# Substitutions in a nanobody against a Nocardia DUF222 protein

The target is a DUF222 domain-containing protein from Nocardia.

Target sequence: MEQARVAAERSLRVALEVLDRRRAVSQLDALADSSTVAAVRTLVRADLVPSRELGAAVLAVVHIVMVDERSAEICARYLRGSRRLALAARIERCGPRGWRLTALRIS

Starting nanobody, numbered sequentially along the chain: EVQLVESGGGLVQPGGSLTLSCAASGFTFSSASFAWYRQAPGKKRELVAFILSGGASDYMDSVKGRFTISRDNAKNSVYLQMNSLRAEDTAVYYCAAMDSRFRPLSWGQGTLVTVSS

Folding the sequences together gives this model.
């Protein structure tokens, strides 16, 4: 649980910064699987990230539920200015290297 | 074939309650995530609540404390319990399903909830 929570918070923070073009998409390569990185890249390139005009995304509340010993699902909130927004994510343990994002949906 | 069938909508007075149901078929229910969306006349479709396969859930701020999303894997069904209904809750409510990577699987046809005295 604690290792998954630490990994989730780090990975989501980096993902939000990438979605805001405050970090390069390549900085997710170690934190997310290839399909998740590709999905994020598409959102950034196509300018499909919701509500970016409201301000930089700041991760706030993170709620984690273990699905099994190797995977967790996440409900989280993030702020853009005064707007509270939601996301869902999945994080999985990938061998001894730790946890990676395997799914992300922002709203 | 993937199907989601909503039911339980209707006319209710302010302060009343309704339970919406969403019966799912055609996919592995236990690994799917579900959401309720609503669309009021003249407004964009908006997320109301969602529930993940492991049970984690969240709500839009205006319904938190009044609405409860739940799932019953034995009945392949998702529910939205709506209490303390207000006029602004009037909308067509849609059930949506997503796979384990949160990609859309299906939407229901919608069920109308009207909150009016």
């Amino acid at each position: 649980m604690e290792q998954a929570r630490v990994a989730a918070e780090r990975s989501l923070r980096v993902a939000l910064e990438v979605l805001d073009r405050r970090r390069a998409v390549s900085q997710l390569d170690a934190l997310a699987d290839s399909s998740t990185v590709a999905a994020v890249r598409t959102l950034v390139r196509a300018d499909l990230v919701p509500s970016r005009e409201l301000g930089a995304a700041v991760l706030a509340v993170v709620h984690i539920v273990m699905v099994d010993e190797r995977s967790a699902e996440i409900c989280a909130r993030y702020l853009r200015g005064s707007r509270r927004l939601a996301l869902a994510a999945r994080i999985e343990r990938c061998g001894p290297r730790g946890w990676r994002l395997t799914a992300l949906r922002i709203s | 074939e993937v199907q989601l069938v909503e039911s339980g909508g209707g006319l209710v007075q302010p302060g009343g309650s309704l339970t919406l149901s969403c019966a799912a078929s055609g996919f592995t229910f236990s690994s799917a995530s579900f959401a309720w969306y609503r669309q009021a006349p003249g407004k964009k479709r908006e997320l109301v609540a969602f529930i993940l396969s492991g049970g984690a859930s969240d709500y839009m701020d205006s319904v938190k404390g009044r609405f409860t999303i739940s799932r019953d894997n034995a009945k392949n069904s998702v529910y939205l319990q709506m209490n303390s209904l207000r006029a602004e809750d009037t909308a067509v409510y849609y059930c949506a399903a997503m796979d384990s990577r949160f990609r859309p699987l299906s939407w229901g046809q919608g069920t109308l909830v009207t909150v009016s005295s």

All structures and binding outcomes here are computed predictions, not measurements.

## S53N+S57Y

In the binder's CDR2, S53 hydrogen-bonds to target E73 through both backbone and side chain, while S57 grazes target C75. Making S53N+S57Y in the binder weakens predicted binding, so the starting design remains the parent. N53 loses both bonds and Y57 gains no real contact. The lost bonds are the likelier cause, although this variant cannot separate the substitutions.

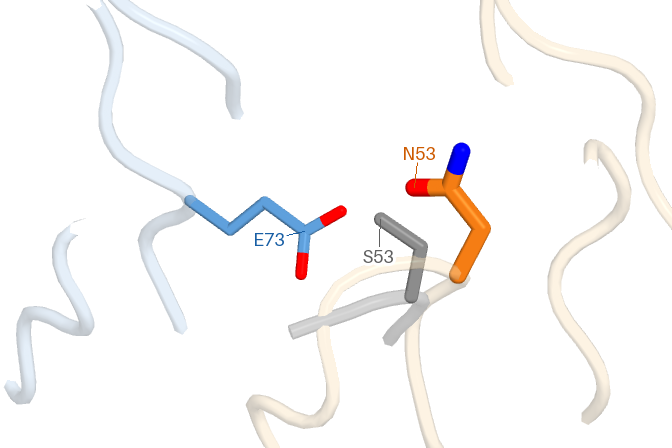
S53N beside target E73, with the old side chain gray, the new one orange and target residues blue. These views use one predicted model apiece and draw its polar contacts as dashes; only those that persist from model to model count as bonds in the text.

## L52F

L52, in CDR2, rests against target E73, C75 and A88. For the L52F variant, predicted affinity falls relative to the parent. The ring adds target I74, but binder F102 loses its backbone hydrogen bond to target R105, and binder K64 approaches the like-charged target R77. The bulkier residue may shift how the binder sits.

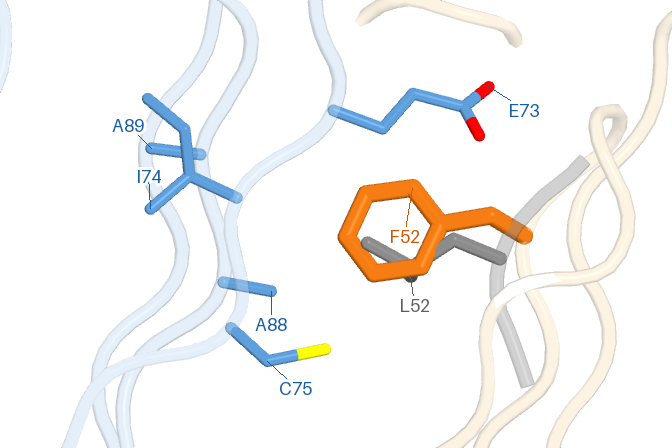
L52F among target E73, I74, C75 and A88.

## S100R

S100, in CDR3, only brushes target R90 and A103. Swapped into the parent, S100R boosts modelled binding and is carried forward. The new arginine lies near target R90, a pairing of positive charges that would ordinarily repel, so the contacts do not explain the gain.

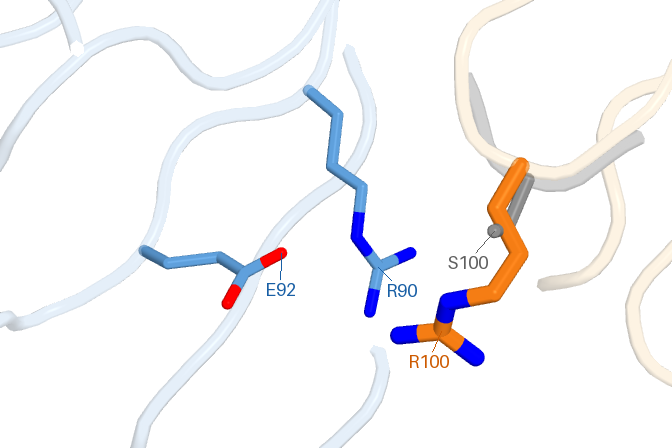
S100R near target R90 and E92.

## S53N

Binder S53, with its backbone and side-chain bonds to target E73, now changes alone. Once S53N is introduced, the predicted interaction weakens. N53 keeps the backbone bond, but its side chain bonds to target R90 instead. Serine's short hydroxyl probably meets the glutamate in a way the longer amide cannot.

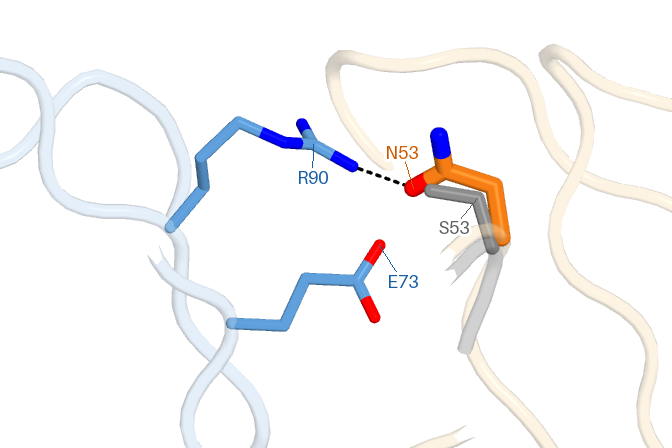
S53N with target E73 and R90.

## L52F

Binder L52, lying against target E73, C75 and A88, is replaced in the parent that carries R100. L52F weakens computed binding here too. The ring again reaches target I74, this time with no contacts lost elsewhere, which suggests that its own fit is the problem. Touching more residues need not mean packing better.

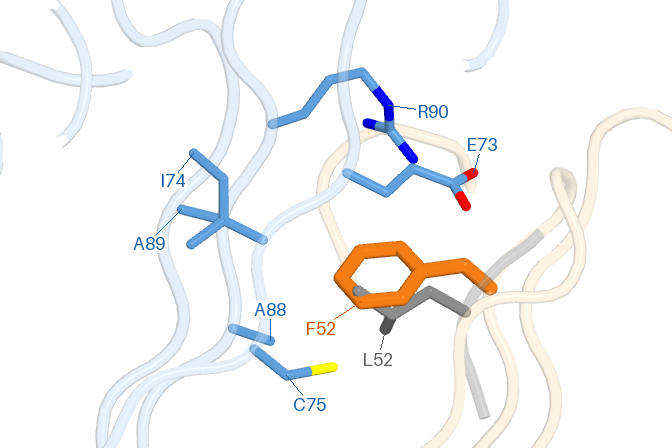
L52F with target E73 to C75 and A88 to R90.

## S31T+A56P

S31 in CDR1 has no stable target contact, and A56 in CDR2 sits against target V65. For S31T+A56P, predicted affinity stays about level, and the parent is retained. T31 remains unengaged, while P56 keeps V65 and adds target E73 and C75. The loop appears to accept proline without profiting from it.

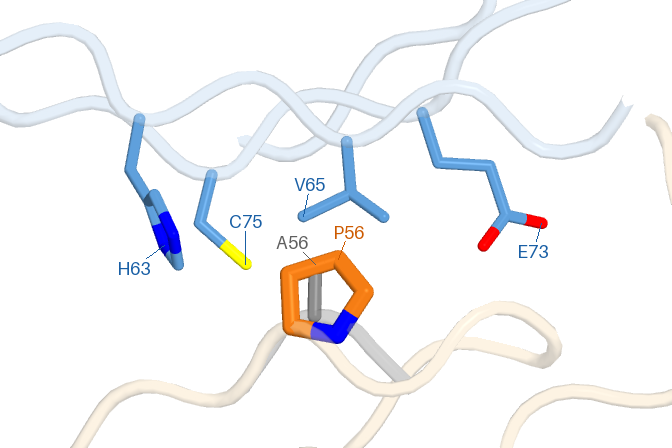
A56P near target H63, V65, E73 and C75.

## D58T+F102D

D58 in CDR2 forms a salt bridge with target R77. F102 in CDR3 nestles among target A88, A89, A103, L104 and R105, and its backbone bonds to R105. Placed in the parent, D58T+F102D severely impairs predicted binding. No reliable bound arrangement emerges. Removing a salt bridge and putting a charge on a largely nonpolar patch could each contribute.

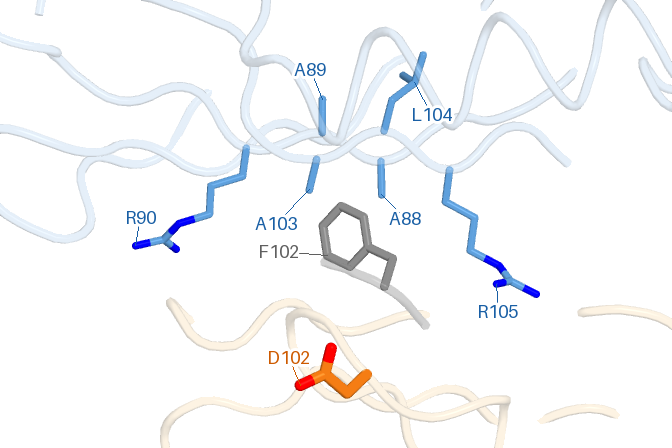
F102D laid onto the parent's pose, with target A88 to R90 and A103 to R105.

## L52F+A56I

Binder L52 contacts target E73, C75 and A88, and binder A56 contacts target V65. Once L52F+A56I is introduced, the modelled interaction weakens sharply. F52 gains target I74 but loses C75, I56 stays on V65, and binder M98 leaves target R105. The drop exceeds that of L52F alone, suggesting that two enlarged side chains crowd CDR2 against the target's strands.

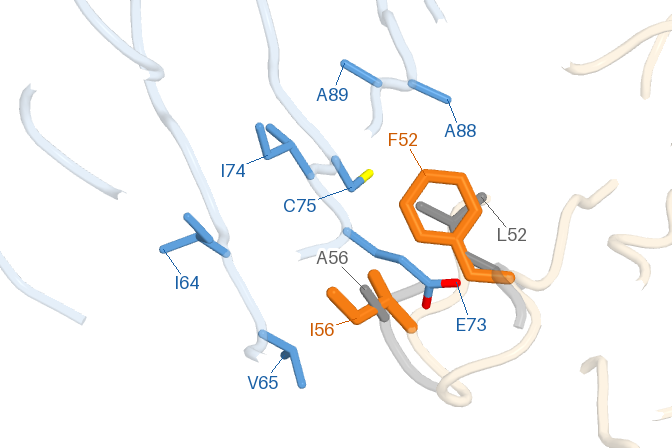
L52F+A56I with target V65, E73, I74, C75 and A88.

## S31T+G54A

Binder S31 makes no lasting contact, while G54 in CDR2 bonds to target E73 through its backbone. S31T+G54A strengthens predicted binding, and both substitutions join S100R in the parent. A54 keeps the bond and sets its methyl group against target V67, and T31 lightly touches target R90. The small nonpolar contact is a plausible source of the gain, though neither substitution is tested alone.

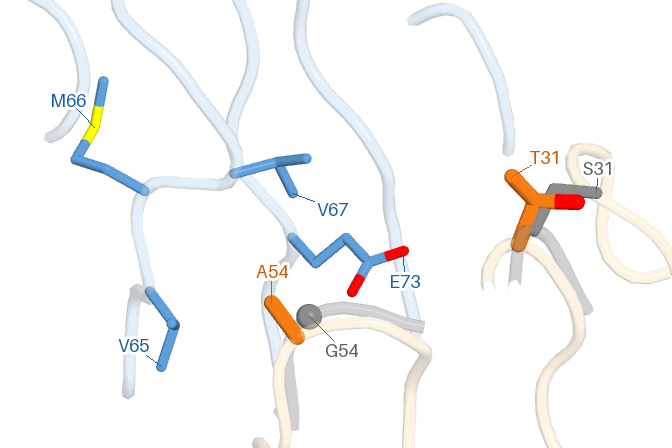
S31T+G54A, with target V65, M66, V67 and E73.

## F102H

The ring of binder F102 covers target A88, A89 and A103 to R105. For the F102H variant, expected affinity falls steeply. The binder can no longer be placed with confidence. Histidine is aromatic but smaller and more polar, so this patch probably needs more hydrophobic surface than it offers.

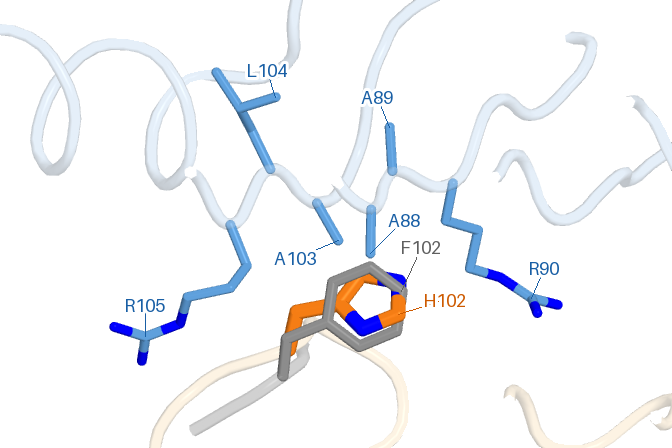
F102H with target A88 to R90 and A103 to R105.

## R101L+F102G

In CDR3, R101 forms a salt bridge with target D33 and bonds to the backbone of target T102, while F102 occupies the patch around target A88 and L104. Swapped into the parent, R101L+F102G greatly impairs computed binding. The complex has no dependable geometry. Losing the ring may be enough to explain this, so the cost of R101L remains unknown.

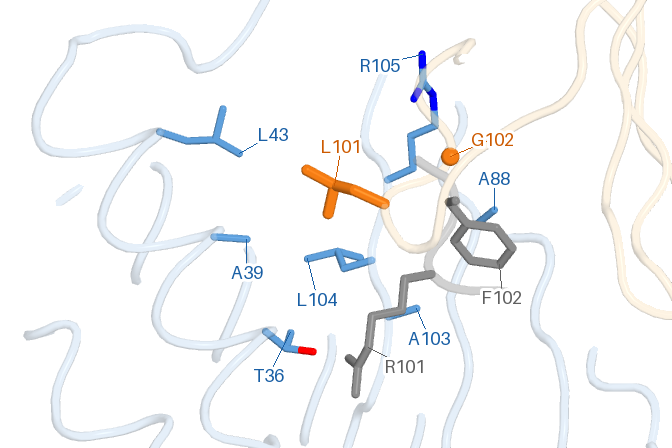
R101L+F102G laid onto the parent's pose, with target T36, A88 and A103 to R105.

## D58P+R101K

Binder D58 pairs with target R77, and binder R101 engages target D33 and the T102 backbone. With D58P+R101K introduced, the predicted interaction persists almost unaltered, and the parent stays.

K101 preserves arginine's links, bonds to target S35 and lies against target T102 and A103, so either positive residue seems to serve. P58 trades the salt bridge for contact with target C75. Binder Y37 gains a hydrogen bond to target R105, and CDR2 packing rearranges. Gains and losses may roughly cancel.

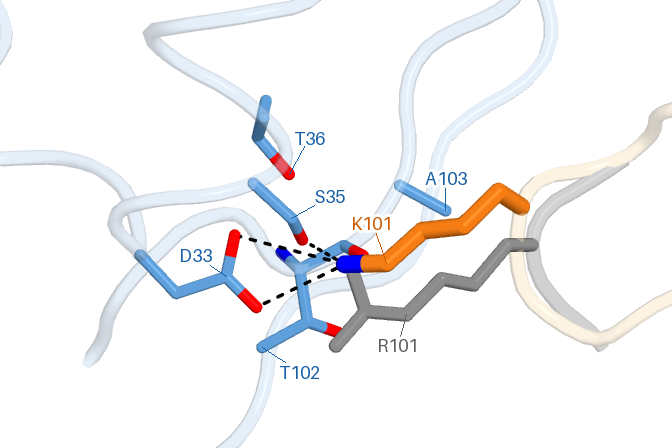
R101K with target D33, S35, T36, T102 and A103.

## S53N

Binder S53, now next to A54, still holds target E73 by backbone and side chain. S53N in this parent markedly weakens predicted binding. N53 retains only the backbone bond, and A54 settles against E73. Every N53 variant loses the side-chain bond to E73, which makes that loss the likely shared cause.

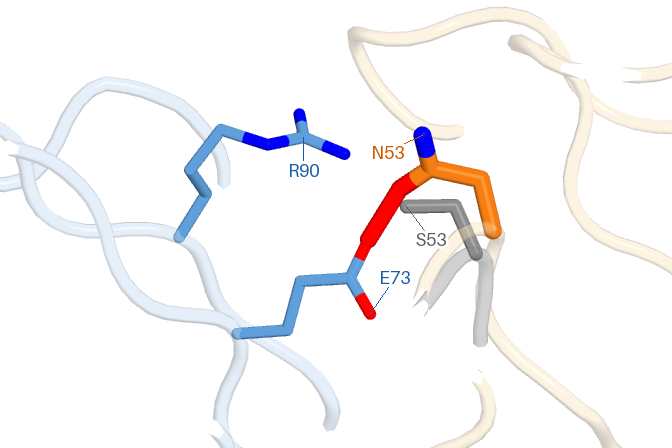
S53N beside target E73 and R90.

## A56P

Binder A56, resting on target V65, now changes alone. For the A56P variant, modelled affinity stays about level, and alanine is kept. Proline adds contact with target C75 while binder A54 loses target V67, perhaps an even exchange.

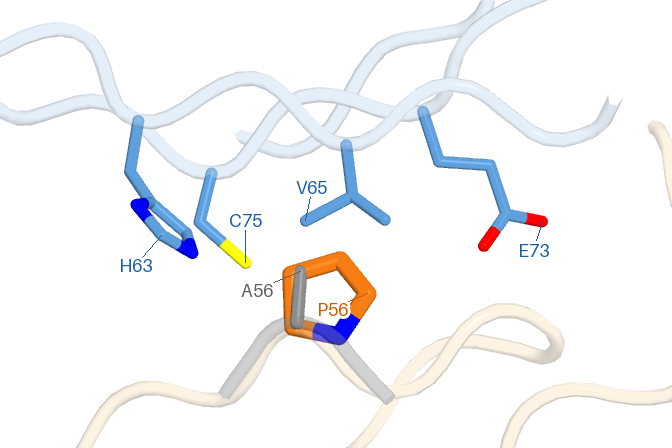
A56P with target H63, V65, E73 and C75.

## F102V

Binder F102 spans two target strands, at A88 and A89 and at A103 to R105. Swapped into the parent, F102V drastically impairs predicted binding. No trustworthy placement is found. Valine is hydrophobic but probably too short to cover both strands, so size seems to matter as well.

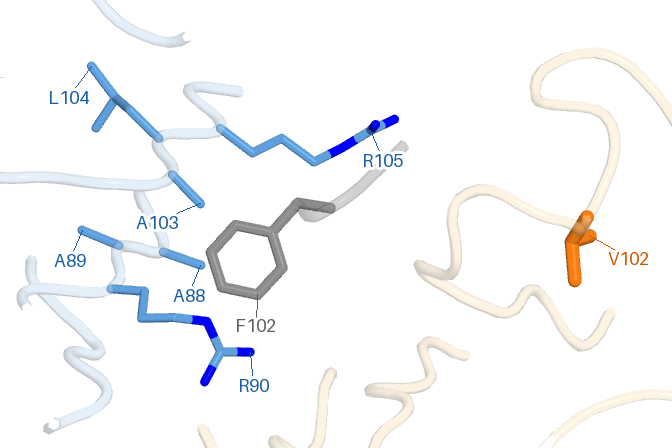
F102V with target A88 to R90 and A103 to R105.

## S33F

S33, in the binder's CDR1, has no consistent target contact. Once S33F is introduced, the predicted interaction strengthens, and this variant becomes the parent.

F33 lies against target E73. Binder Y37 gains a hydrogen bond to target R105, and binder F50 reaches target A88. In exchange, binder D61 loses its salt bridge to target R84, M98 its contact with target R105, and R100 a backbone bond to target R90. The ring probably fills space that serine leaves empty.

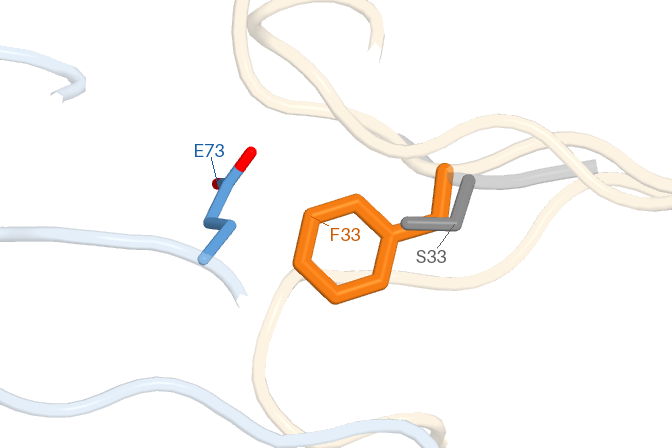
S33F beside target E73.

## R100F

Binder R100 lies against target R90 despite their shared charge. R100F in the binder greatly weakens computed binding. F100 still touches R90 and removes the apparent repulsion, so the contacts again give no explanation. Since arginine outperforms both serine and phenylalanine, its charge may help at longer range, possibly through target E92.

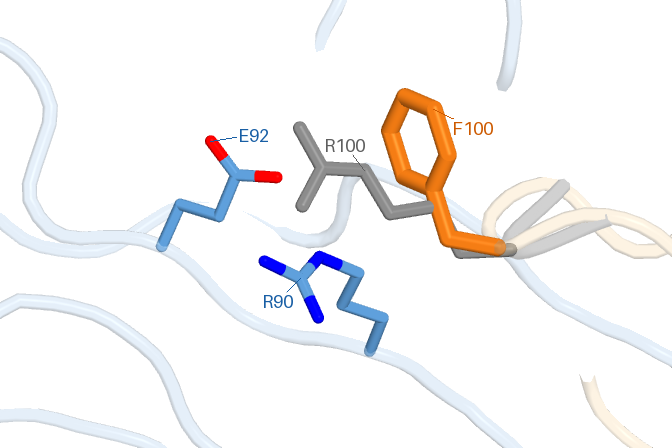
R100F near target R90 and E92.

## F102V

In the parent carrying F33, binder F102 still covers target A88, A89 and A103 to R105. For the F102V variant, predicted affinity plunges. The bound arrangement is again uncertain, so the added CDR1 contact apparently cannot make up for the CDR3 ring.

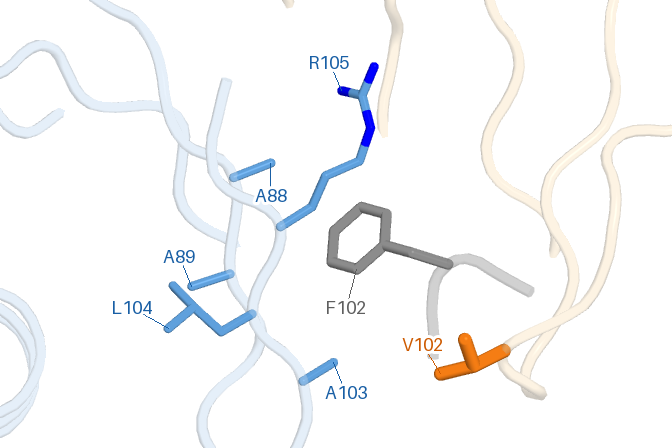
F102V with target A88, A89 and A103 to R105.

## S31T+S33F+G54A+S100R

The best design carries these four substitutions. Its interface is modelled with confidence, and its predicted binding is far better than that of the start.

Final sequence: EVQLVESGGGLVQPGGSLTLSCAASGFTFSTAFFAWYRQAPGKKRELVAFILSAGASDYMDSVKGRFTISRDNAKNSVYLQMNSLRAEDTAVYYCAAMDRRFRPLSWGQGTLVTVSS

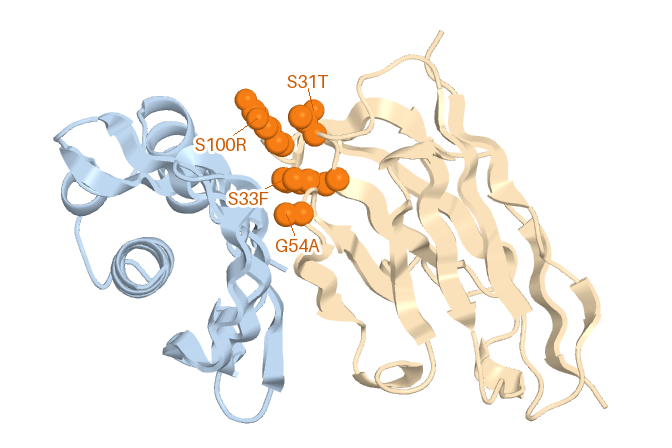
The whole final complex, with the target pale blue, the binder pale orange and the side chains of S31T+S33F+G54A+S100R as orange spheres.

## What this target wants from a binder

The predictions favor phenylalanine at binder position 102, covering the target patch of A88, A89, A103, L104 and R105. Beside it they favor arginine at 100, for unclear reasons, and accept arginine or lysine at 101 facing target D33.

In CDR2 they favor leucine at 52 and serine at 53, whose hydroxyl bonds to target E73. Compact nonpolar residues suit the surface at target V65 and V67: alanine at 54, introduced together with threonine at 31, and alanine or proline at 56. Phenylalanine at binder position 33 adds packing on target E73. Binder D58 and D61 pair with target R77, although the D58 bridge appears replaceable.

The changes to avoid are smaller or more polar residues at 102, asparagine at 53, phenylalanine at 100, and phenylalanine at 52, especially with isoleucine at 56. Added bulk appears to help where the interface has room for it and to hurt where a side chain already fits.